Client: A phenylalanine sits on a helix at this site, in an HTH merR-type domain-containing protein from Bacillus. What should a nanobody put against it and its neighbours?

The target sequence: MDSYKLTKSDVIKIFNTTKETLRFYEEKGLVQPKVGKNNYRLYGNEDLQRISQIFFCKDMGFSIEEIDLVINKRNIINNMNTRI

The starting nanobody: QVQLVESGGGSVQAGGSLRLSCAASGNTSSLYAMGWFRQGPGKEREGVASIKLKDGSTYYTDSVKGRFTISQDNAKNTIYLQMNSLKPEDTAMYFCAGLNIRVSSGLSADTYDYWGRGTQVTVSS

Folding the sequences together gives this model.
Amino acid sequence: MDSYKLTKSDVIKIFNTTKETLRFYEEKGLVQPKVGKNNYRLYGNEDLQRISQIFFCKDMGFSIEEIDLVINKRNIINNMNTRI
Amino acid sequence: QVQLVESGGGSVQAGGSLRLSCAASGNTSSLYAMGWFRQGPGKEREGVASIKLKDGSTYYTDSVKGRFTISQDNAKNTIYLQMNSLKPEDTAMYFCAGLNIRVSSGLSADTYDYWGRGTQVTVSS
């Protein structure tokens, strides 16, 4: 069942965002939707959850670099395991 | 899980002040940041202010800078939003939100956002 496979246009409407913003997140590795044969993007449930988390963090004032670390869990793991 | 409970909402005249509180309970040791969002009539929900709990760094949306102050009481797992010089456009349901980061195994971690039920703030002209 493909009910979770949303187009870029669907995602723009759901999150009240732009195609440029979604392209930027993809280029930064924050969202990696499946790419169809005609180079169009298909967004599944995990993609929507990541986009929601990105907007949540952005609205809490995180920089794009902090969002990358939080969403991809790099800096949080390192901060818990590394010296001060 | 984490539960967030807001209090301190109400009705005030323009120019007045209110102080919102948000108490966190449950598995709070992994809370990374907390903050306030608001949603006014016919508007989308927007971020208002946030605080990173470990280092105390704060963020404010432009429309509230100089008027609102976020703070924390670590002993009570509580954040506060002091709202001064209130305007009718500040009328909204105010939601407490929290970002929890739970380390699983090895270098892996999970990120969760938690939300309170909201508290109404109404500013009359």
């Amino acid at each position: 069942m493909d009910s979770y496979k949303l187009t870029k246009s669907d995602v723009i409407k759901i999150f009240n965002t732009t195609k440029e913003t979604l392209r930027f997140y993809e280029e930064k590795g924050l969202v990696q939707p499946k790419v169809g044969k005609n180079n169009y993007r298909l967004y599944g449930n995990e993609d929507l959850q990541r986009i929601s988390q990105i907007f949540f963090c952005k609205d809490m004032g995180f920089s794009i670099e902090e969002i990358d670390l939080v969403i991809n869990k790099r800096n949080i793991i390192n901060n818990m395991n590394t010296r001060i | 899980q984490v539960q967030l409970v807001e209090s301190g909402g109400g009705s005030v005249q323009a120019g007045g002040s209110l102080r919102l509180s948000c108490a966190a309970s449950g598995n709070t040791s992994s809370l990374y940041a907390m903050g306030w969002f608001r949603q006014g009539p016919g508007k989308e929900r927007e971020g208002v202010a946030s605080i990173k709990l470990k280092d105390g760094s704060t963020y404010y949306t432009d429309s509230v800078k100089g008027r609102f102050t976020i703070s924390q009481d670590n002993a009570k797992n509580t954040i506060y939003l002091q709202m001064n010089s209130l305007k009718p456009e500040d009328t909204a349901m105010y939601f407490c939100a929290g970002l929890n980061i739970r380390v699983s195994s090895g270098l892996s971690a999970d990120t969760y956002d938690y939300w309170g039920r909201g508290t109404q703030v109404t500013v009359s002209s």

Consultant: That is target F56, initially met by binder F37, A97, L99, D113 and W115. Numbering runs sequentially along each chain, without an antibody scheme. All structures and outcomes here are computed, and none is confirmed by experiment.

Client: Binder S50 in CDR2 touches target M60 and hydrogen-bonds to its backbone. What does S50G do?

Consultant: The modelled interface deteriorates sharply, and no reliable pose emerges. Glycine removes the hydroxyl and loosens the backbone, so the loss may reflect a missing polar anchor.

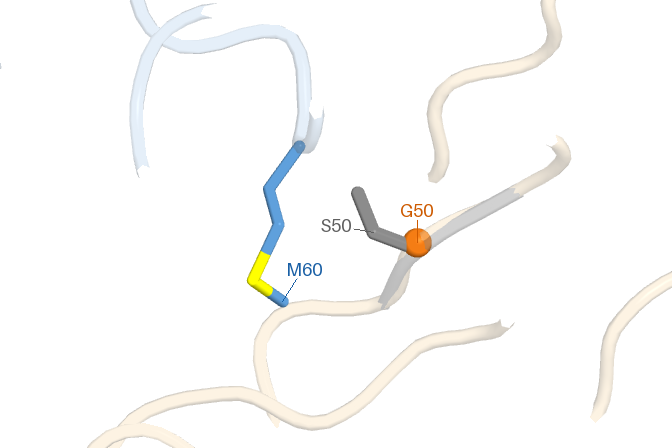
S50G overlaid on the earlier pose near target M60, with the old side chain gray, the new residue orange and the target blue. In every panel, a dashed line is a polar contact in that particular model; the text counts only contacts that most of the models share.

Client: Binder Y59, also in CDR2, lies against target M60 and G61. How does Y59S fare?

Consultant: There is a large deterioration, with the binder's placement uncertain. Serine keeps a hydroxyl but is probably too short to cover the surface under the ring.

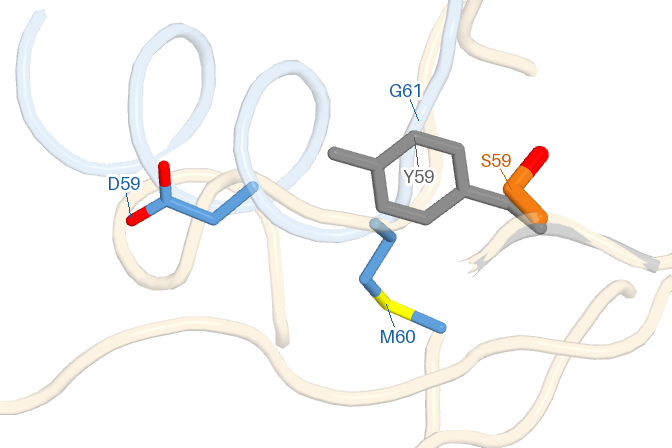
Y59S overlaid on the earlier pose, with target D59, M60 and G61.

Client: Consider Y32I/D55N/A109E. Binder Y32 in CDR1 touches target F62, D55 in CDR2 has no stable contact, and A109 in CDR3 meets target K73 and I77, hydrogen-bonding to K73 through its own backbone.

Consultant: The modelled interface improves, making this the best design so far. I32 contacts target M80 and I84, N55 grazes target R83, and E109 keeps the backbone bond while touching target K73 and I76. Binder K54 gains target N81, and binder L107 loses target I77. Isoleucine may suit its new nonpolar neighbours, but no single substitution can take the credit. All three carry forward.

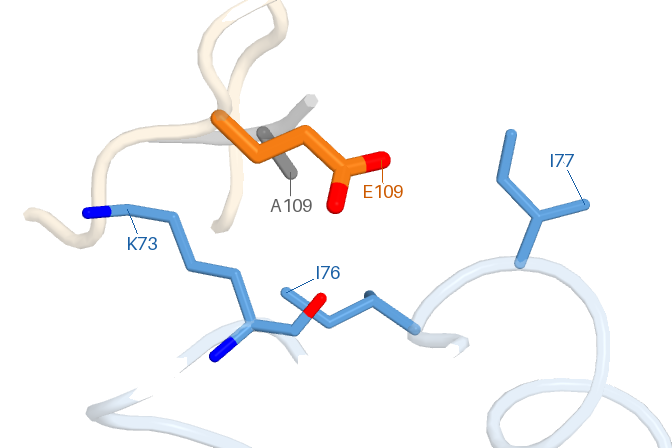
A109E with target K73, I76 and I77.

Client: Binder L99 in CDR3 rests against target F56 and F62. What about L99E?

Consultant: It deteriorates badly, leaving no dependable pose. Burying a carboxylate against two phenylalanines would probably cost its hydration without supplying a partner for the charge.

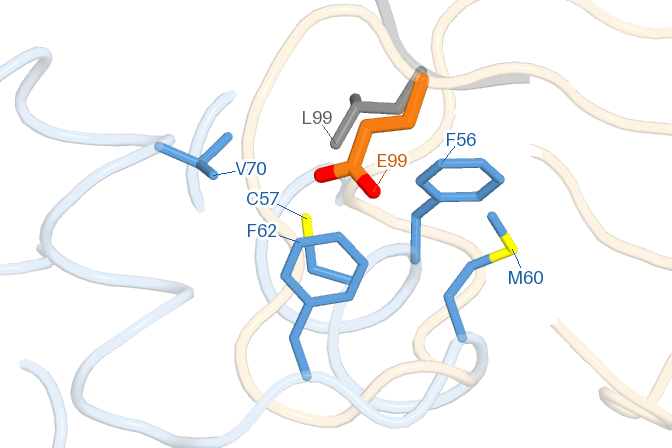
L99E overlaid on the earlier pose, near target F56, M60 and F62.

Client: E109A/D110N/T111V changes consecutive CDR3 residues. Binder E109 meets target K73 and I76, D110 forms a salt bridge with K73, and T111 hydrogen-bonds to target Q53 and touches target V70. The result?

Consultant: The modelled interface deteriorates greatly. A109 and V111 retain their packing, but the salt bridge and the hydrogen bonds to K73 and Q53 disappear. Binder I32, L99 and I101 gain target F62, C57 and V70, respectively. That extra packing apparently cannot replace the polar links, though their individual worth is unresolved.

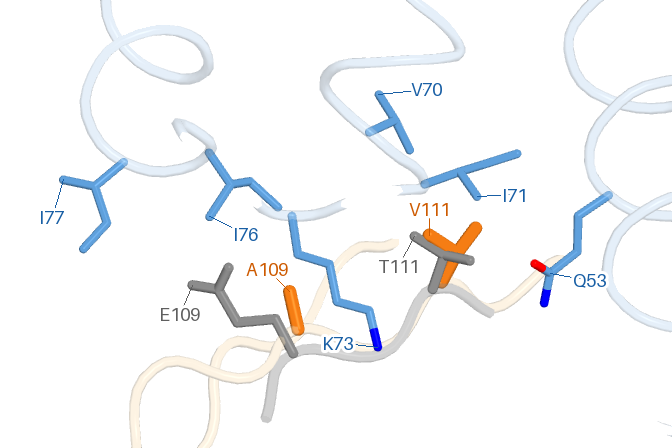
E109A/T111V with target Q53, V70, K73 and I76.

Client: Binder M34 in CDR1 only brushes target M60. What follows from M34Y?

Consultant: The interface deteriorates in the model. Tyrosine also just brushes M60, while binder I32 loses target M80 and binder K54 loses target N81. The larger ring may disturb the neighbouring loops indirectly.

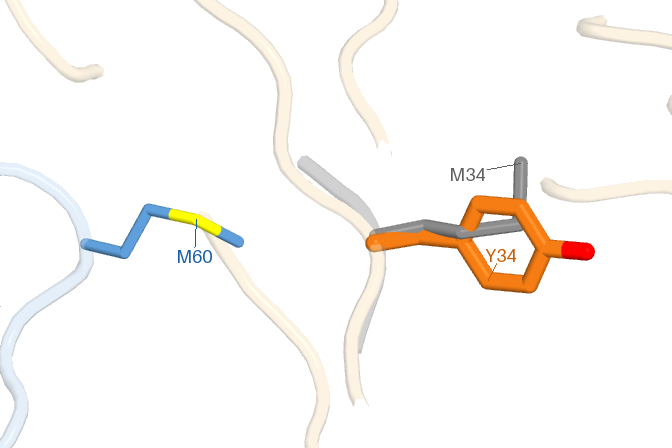
M34Y beside target M60.

Client: Back at binder S50, with its hydrogen bond to the target M60 backbone, how does S50Q do?

Consultant: It brings a steep deterioration and no trustworthy pose. Glutamine can hydrogen-bond, but its reach is longer. Together with the glycine variant, this suggests a need for a short polar side chain.

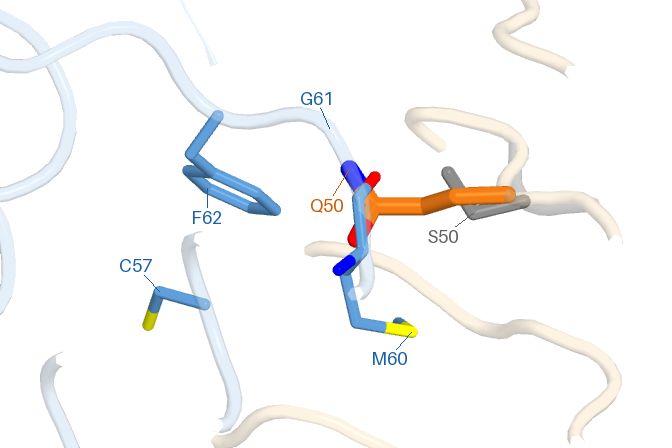
S50Q overlaid on the earlier pose, near target M60, G61 and F62.

Client: What about I32L/A97S/G98N? Binder I32 contacts target M80 and I84, while in CDR3, A97 touches target F56 and G98 skims it.

Consultant: The modelled interface deteriorates severely, and the new contacts cannot be trusted. Added polarity and bulk near F56 could be responsible, as could leucine's different branching.

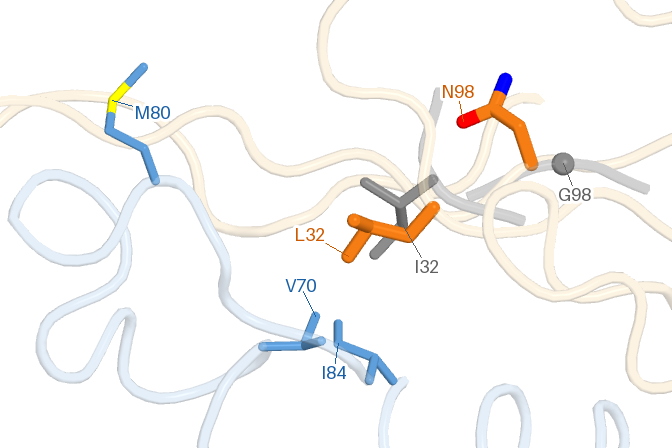
I32L/G98N with target V70, M80 and I84.

Client: Binder L99 touches target F56 and F62. What happens with L99V?

Consultant: The modelled interface deteriorates, though less than with glutamate. The pose shifts: V99 contacts target F56 and M60, and binder I32 picks up F62. Staying hydrophobic seems to limit the damage, but leucine's length may be needed to reach both rings.

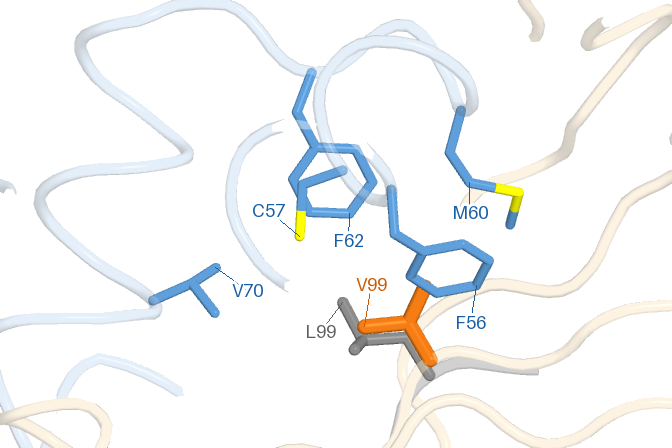
L99V with target F56, M60 and F62.

Client: And A97Y, where the binder's alanine sits against target F56?

Consultant: A large deterioration follows, without a credible pose. A space that accommodates a methyl group probably cannot hold a tyrosine ring.

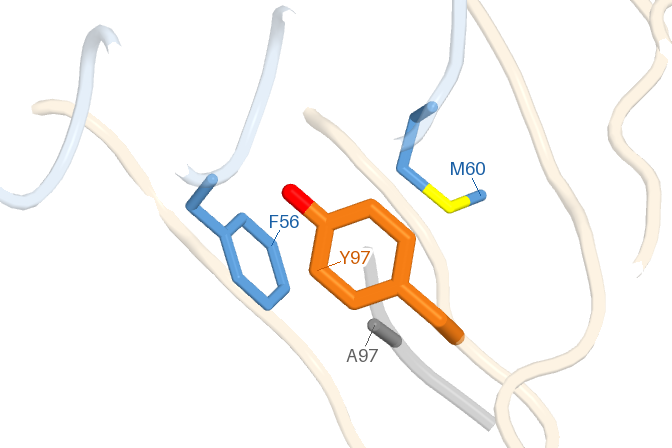
A97Y with target F56 and M60.

Client: Binder D113 in CDR3 also lies against target F56. What does D113N do?

Consultant: The modelled interface improves, and this variant becomes the best design so far. N113 keeps F56 and adds a hydrogen bond to target Q53, while binder T111 loses its backbone bond to Q53. Binder framework residue E44 gains contact with target N16. A neutral amide plausibly sits more comfortably beside the ring and, unlike a carboxylate, can donate a hydrogen bond.

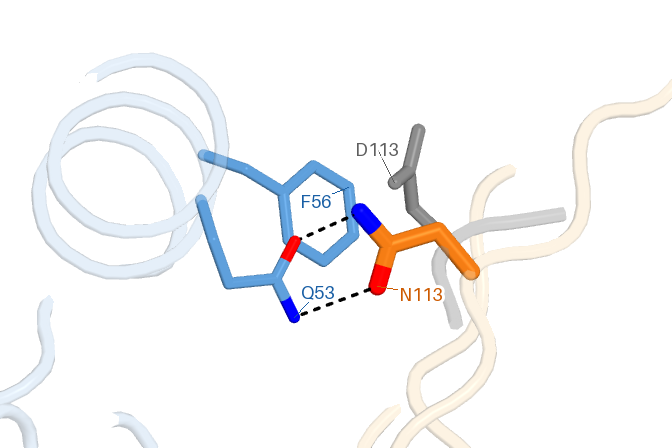
D113N with target Q53 and F56.

Client: On that background, consider K54H/Y59F/L99R. Binder K54 in CDR2 touches target N81, Y59 covers target M60 and G61, and L99 meets target F56 and F62.

Consultant: The modelled interface deteriorates sharply, with no convincing placement. Arginine's charge among the phenylalanines is a reasonable suspect, given L99E, but the other substitutions may contribute.

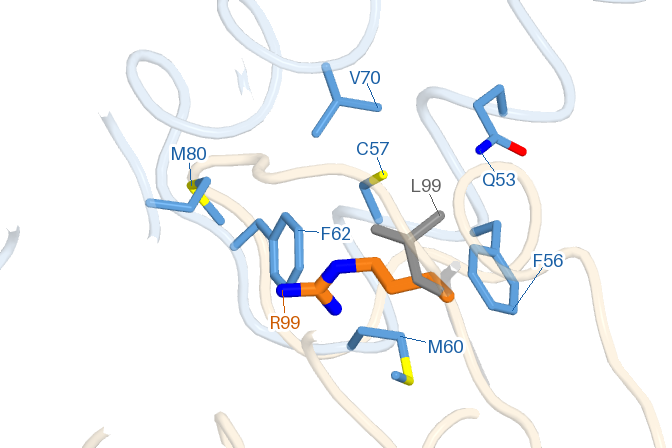
L99R overlaid on the earlier pose, near target F56, M60 and F62.

Client: How about Y59N/E109Y/N113D? Binder Y59 covers target M60 and G61, and N113 meets target Q53 and F56. By now E109 hydrogen-bonds to the backbone of target N75, I76 and I77, besides its link to K73.

Consultant: The deterioration is large, and the pose is unresolved. Tyrosine probably cannot mimic a carboxylate accepting bonds from backbone amides. However, this variant also removes the Y59 ring and reverses the favorable D113N, so the cause may be shared.

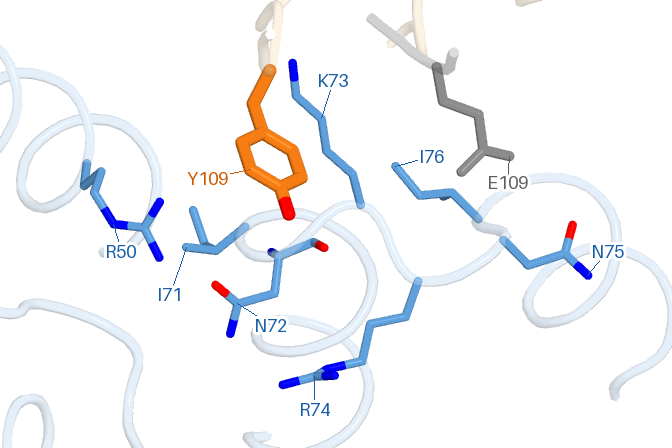
E109Y overlaid on the earlier pose, near target K73, N75 and I76.

Client: In CDR1, binder I32 now touches target M80, and A33 touches target F62. With Y59 on target M60 and G61, what comes of I32F/A33V/Y59M?

Consultant: The modelled interface deteriorates heavily, giving no dependable arrangement. Larger CDR1 side chains may crowd the target, and methionine lacks tyrosine's flat face. These effects cannot be separated here.

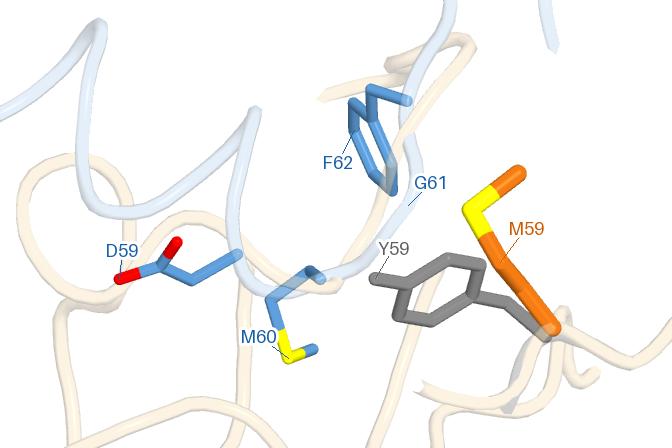
Y59M overlaid on the earlier pose, near target M60, G61 and F62.

Client: Take G35D/G98N/N113G. Binder G35 in CDR1 grazes target M60, G98 grazes target F56, and N113 contacts both F56 and target Q53.

Consultant: It deteriorates severely, and the binder cannot be placed with confidence. The glycines may occupy spots with little room for side chains, while N113G removes the amide that bonds to Q53. Any of these could matter.

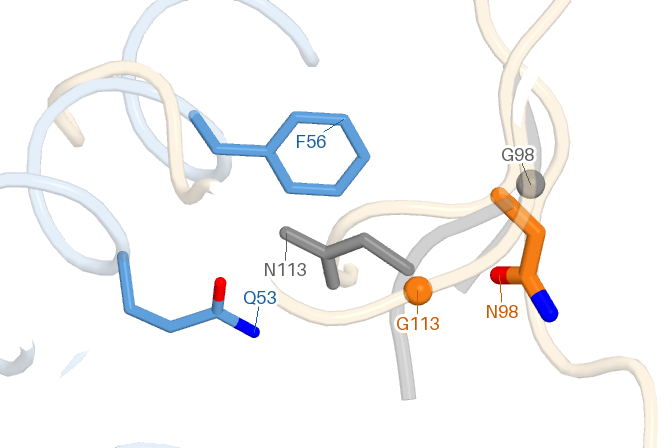
G98N/N113G overlaid on the earlier pose, with target Q53 and F56.

Client: What does Y59N do alone, replacing the binder ring over target M60 and G61?

Consultant: The modelled interface deteriorates. N59 keeps G61 but loses M60, suggesting that the ring is valuable for covering the methionine. The loss is smaller than with serine, though that variant has a different background.

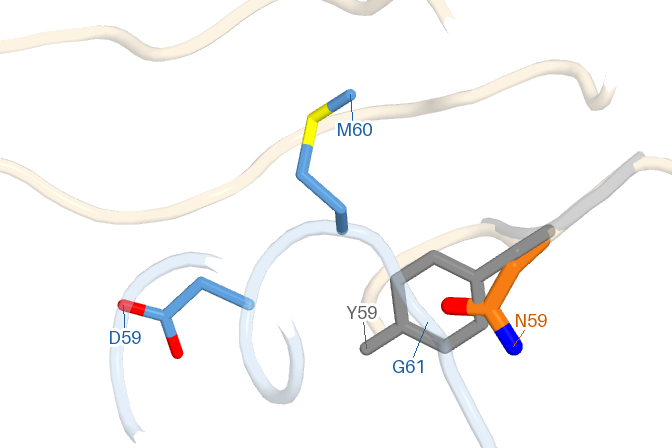
Y59N with target D59, M60 and G61.

Client: Binder I101 in CDR3 nestles against target I76 and I77. What about I101T?

Consultant: Here the modelled interface deteriorates. T101 retains only I76, binder E109 loses its packing and hydrogen bond with target N75, and binder E44 loses target N16. Smaller and more polar, threonine probably matches the paired isoleucines less well.

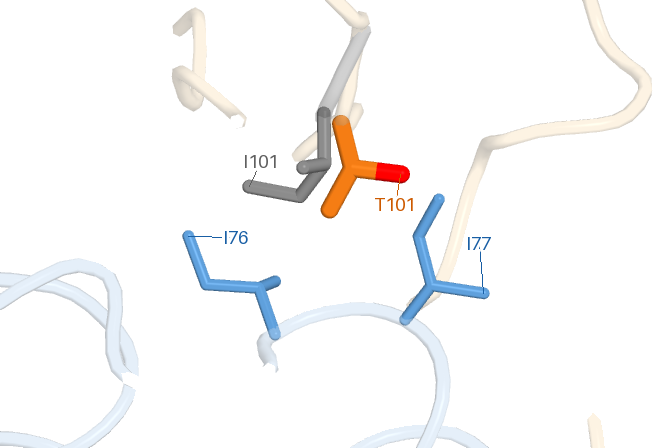
I101T with target I76 and I77.

Client: Which design comes out best overall?

Consultant: The one carrying Y32I/D55N/A109E/D113N. Its modelled interface improves greatly over the start, although the prediction is only moderately confident.

Its sequence: QVQLVESGGGSVQAGGSLRLSCAASGNTSSLIAMGWFRQGPGKEREGVASIKLKNGSTYYTDSVKGRFTISQDNAKNTIYLQMNSLKPEDTAMYFCAGLNIRVSSGLSEDTYNYWGRGTQVTVSS

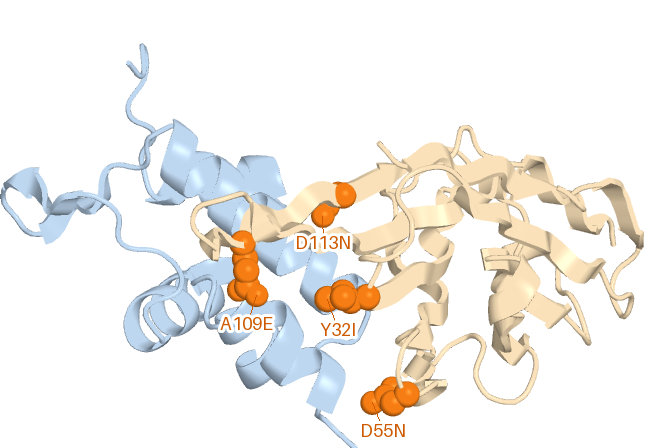
The whole final complex, with the target pale blue, the binder pale orange and side chains that differ from the start as orange spheres.

Client: So what does this target want from a binder?

Consultant: The predictions favor closely fitted hydrophobic cover over target F56, M60 and F62. On the binder, that means leucine at 99 to reach both rings, a small alanine at 97, and tyrosine at 59 over the methionine. Binder framework residues F37 and W115 also meet F56, but no variant tests them. Further along, isoleucine at binder position 101 suits target I76 and I77.

Around that core, they favor well-placed polar groups: binder S50 at the target M60 backbone and a neutral N113 beside target Q53 and F56. Binder E109 at the backbone of target N75 to I77, D110 by target K73, and I32 on target M80 also appear worth keeping, though their evidence comes only from combined substitutions.

The predictions argue against charge or a shorter side chain at binder position 99, bulky rings at 34 or 97, small polar replacements at 59 or 101, and either removing or lengthening the side chain at 50.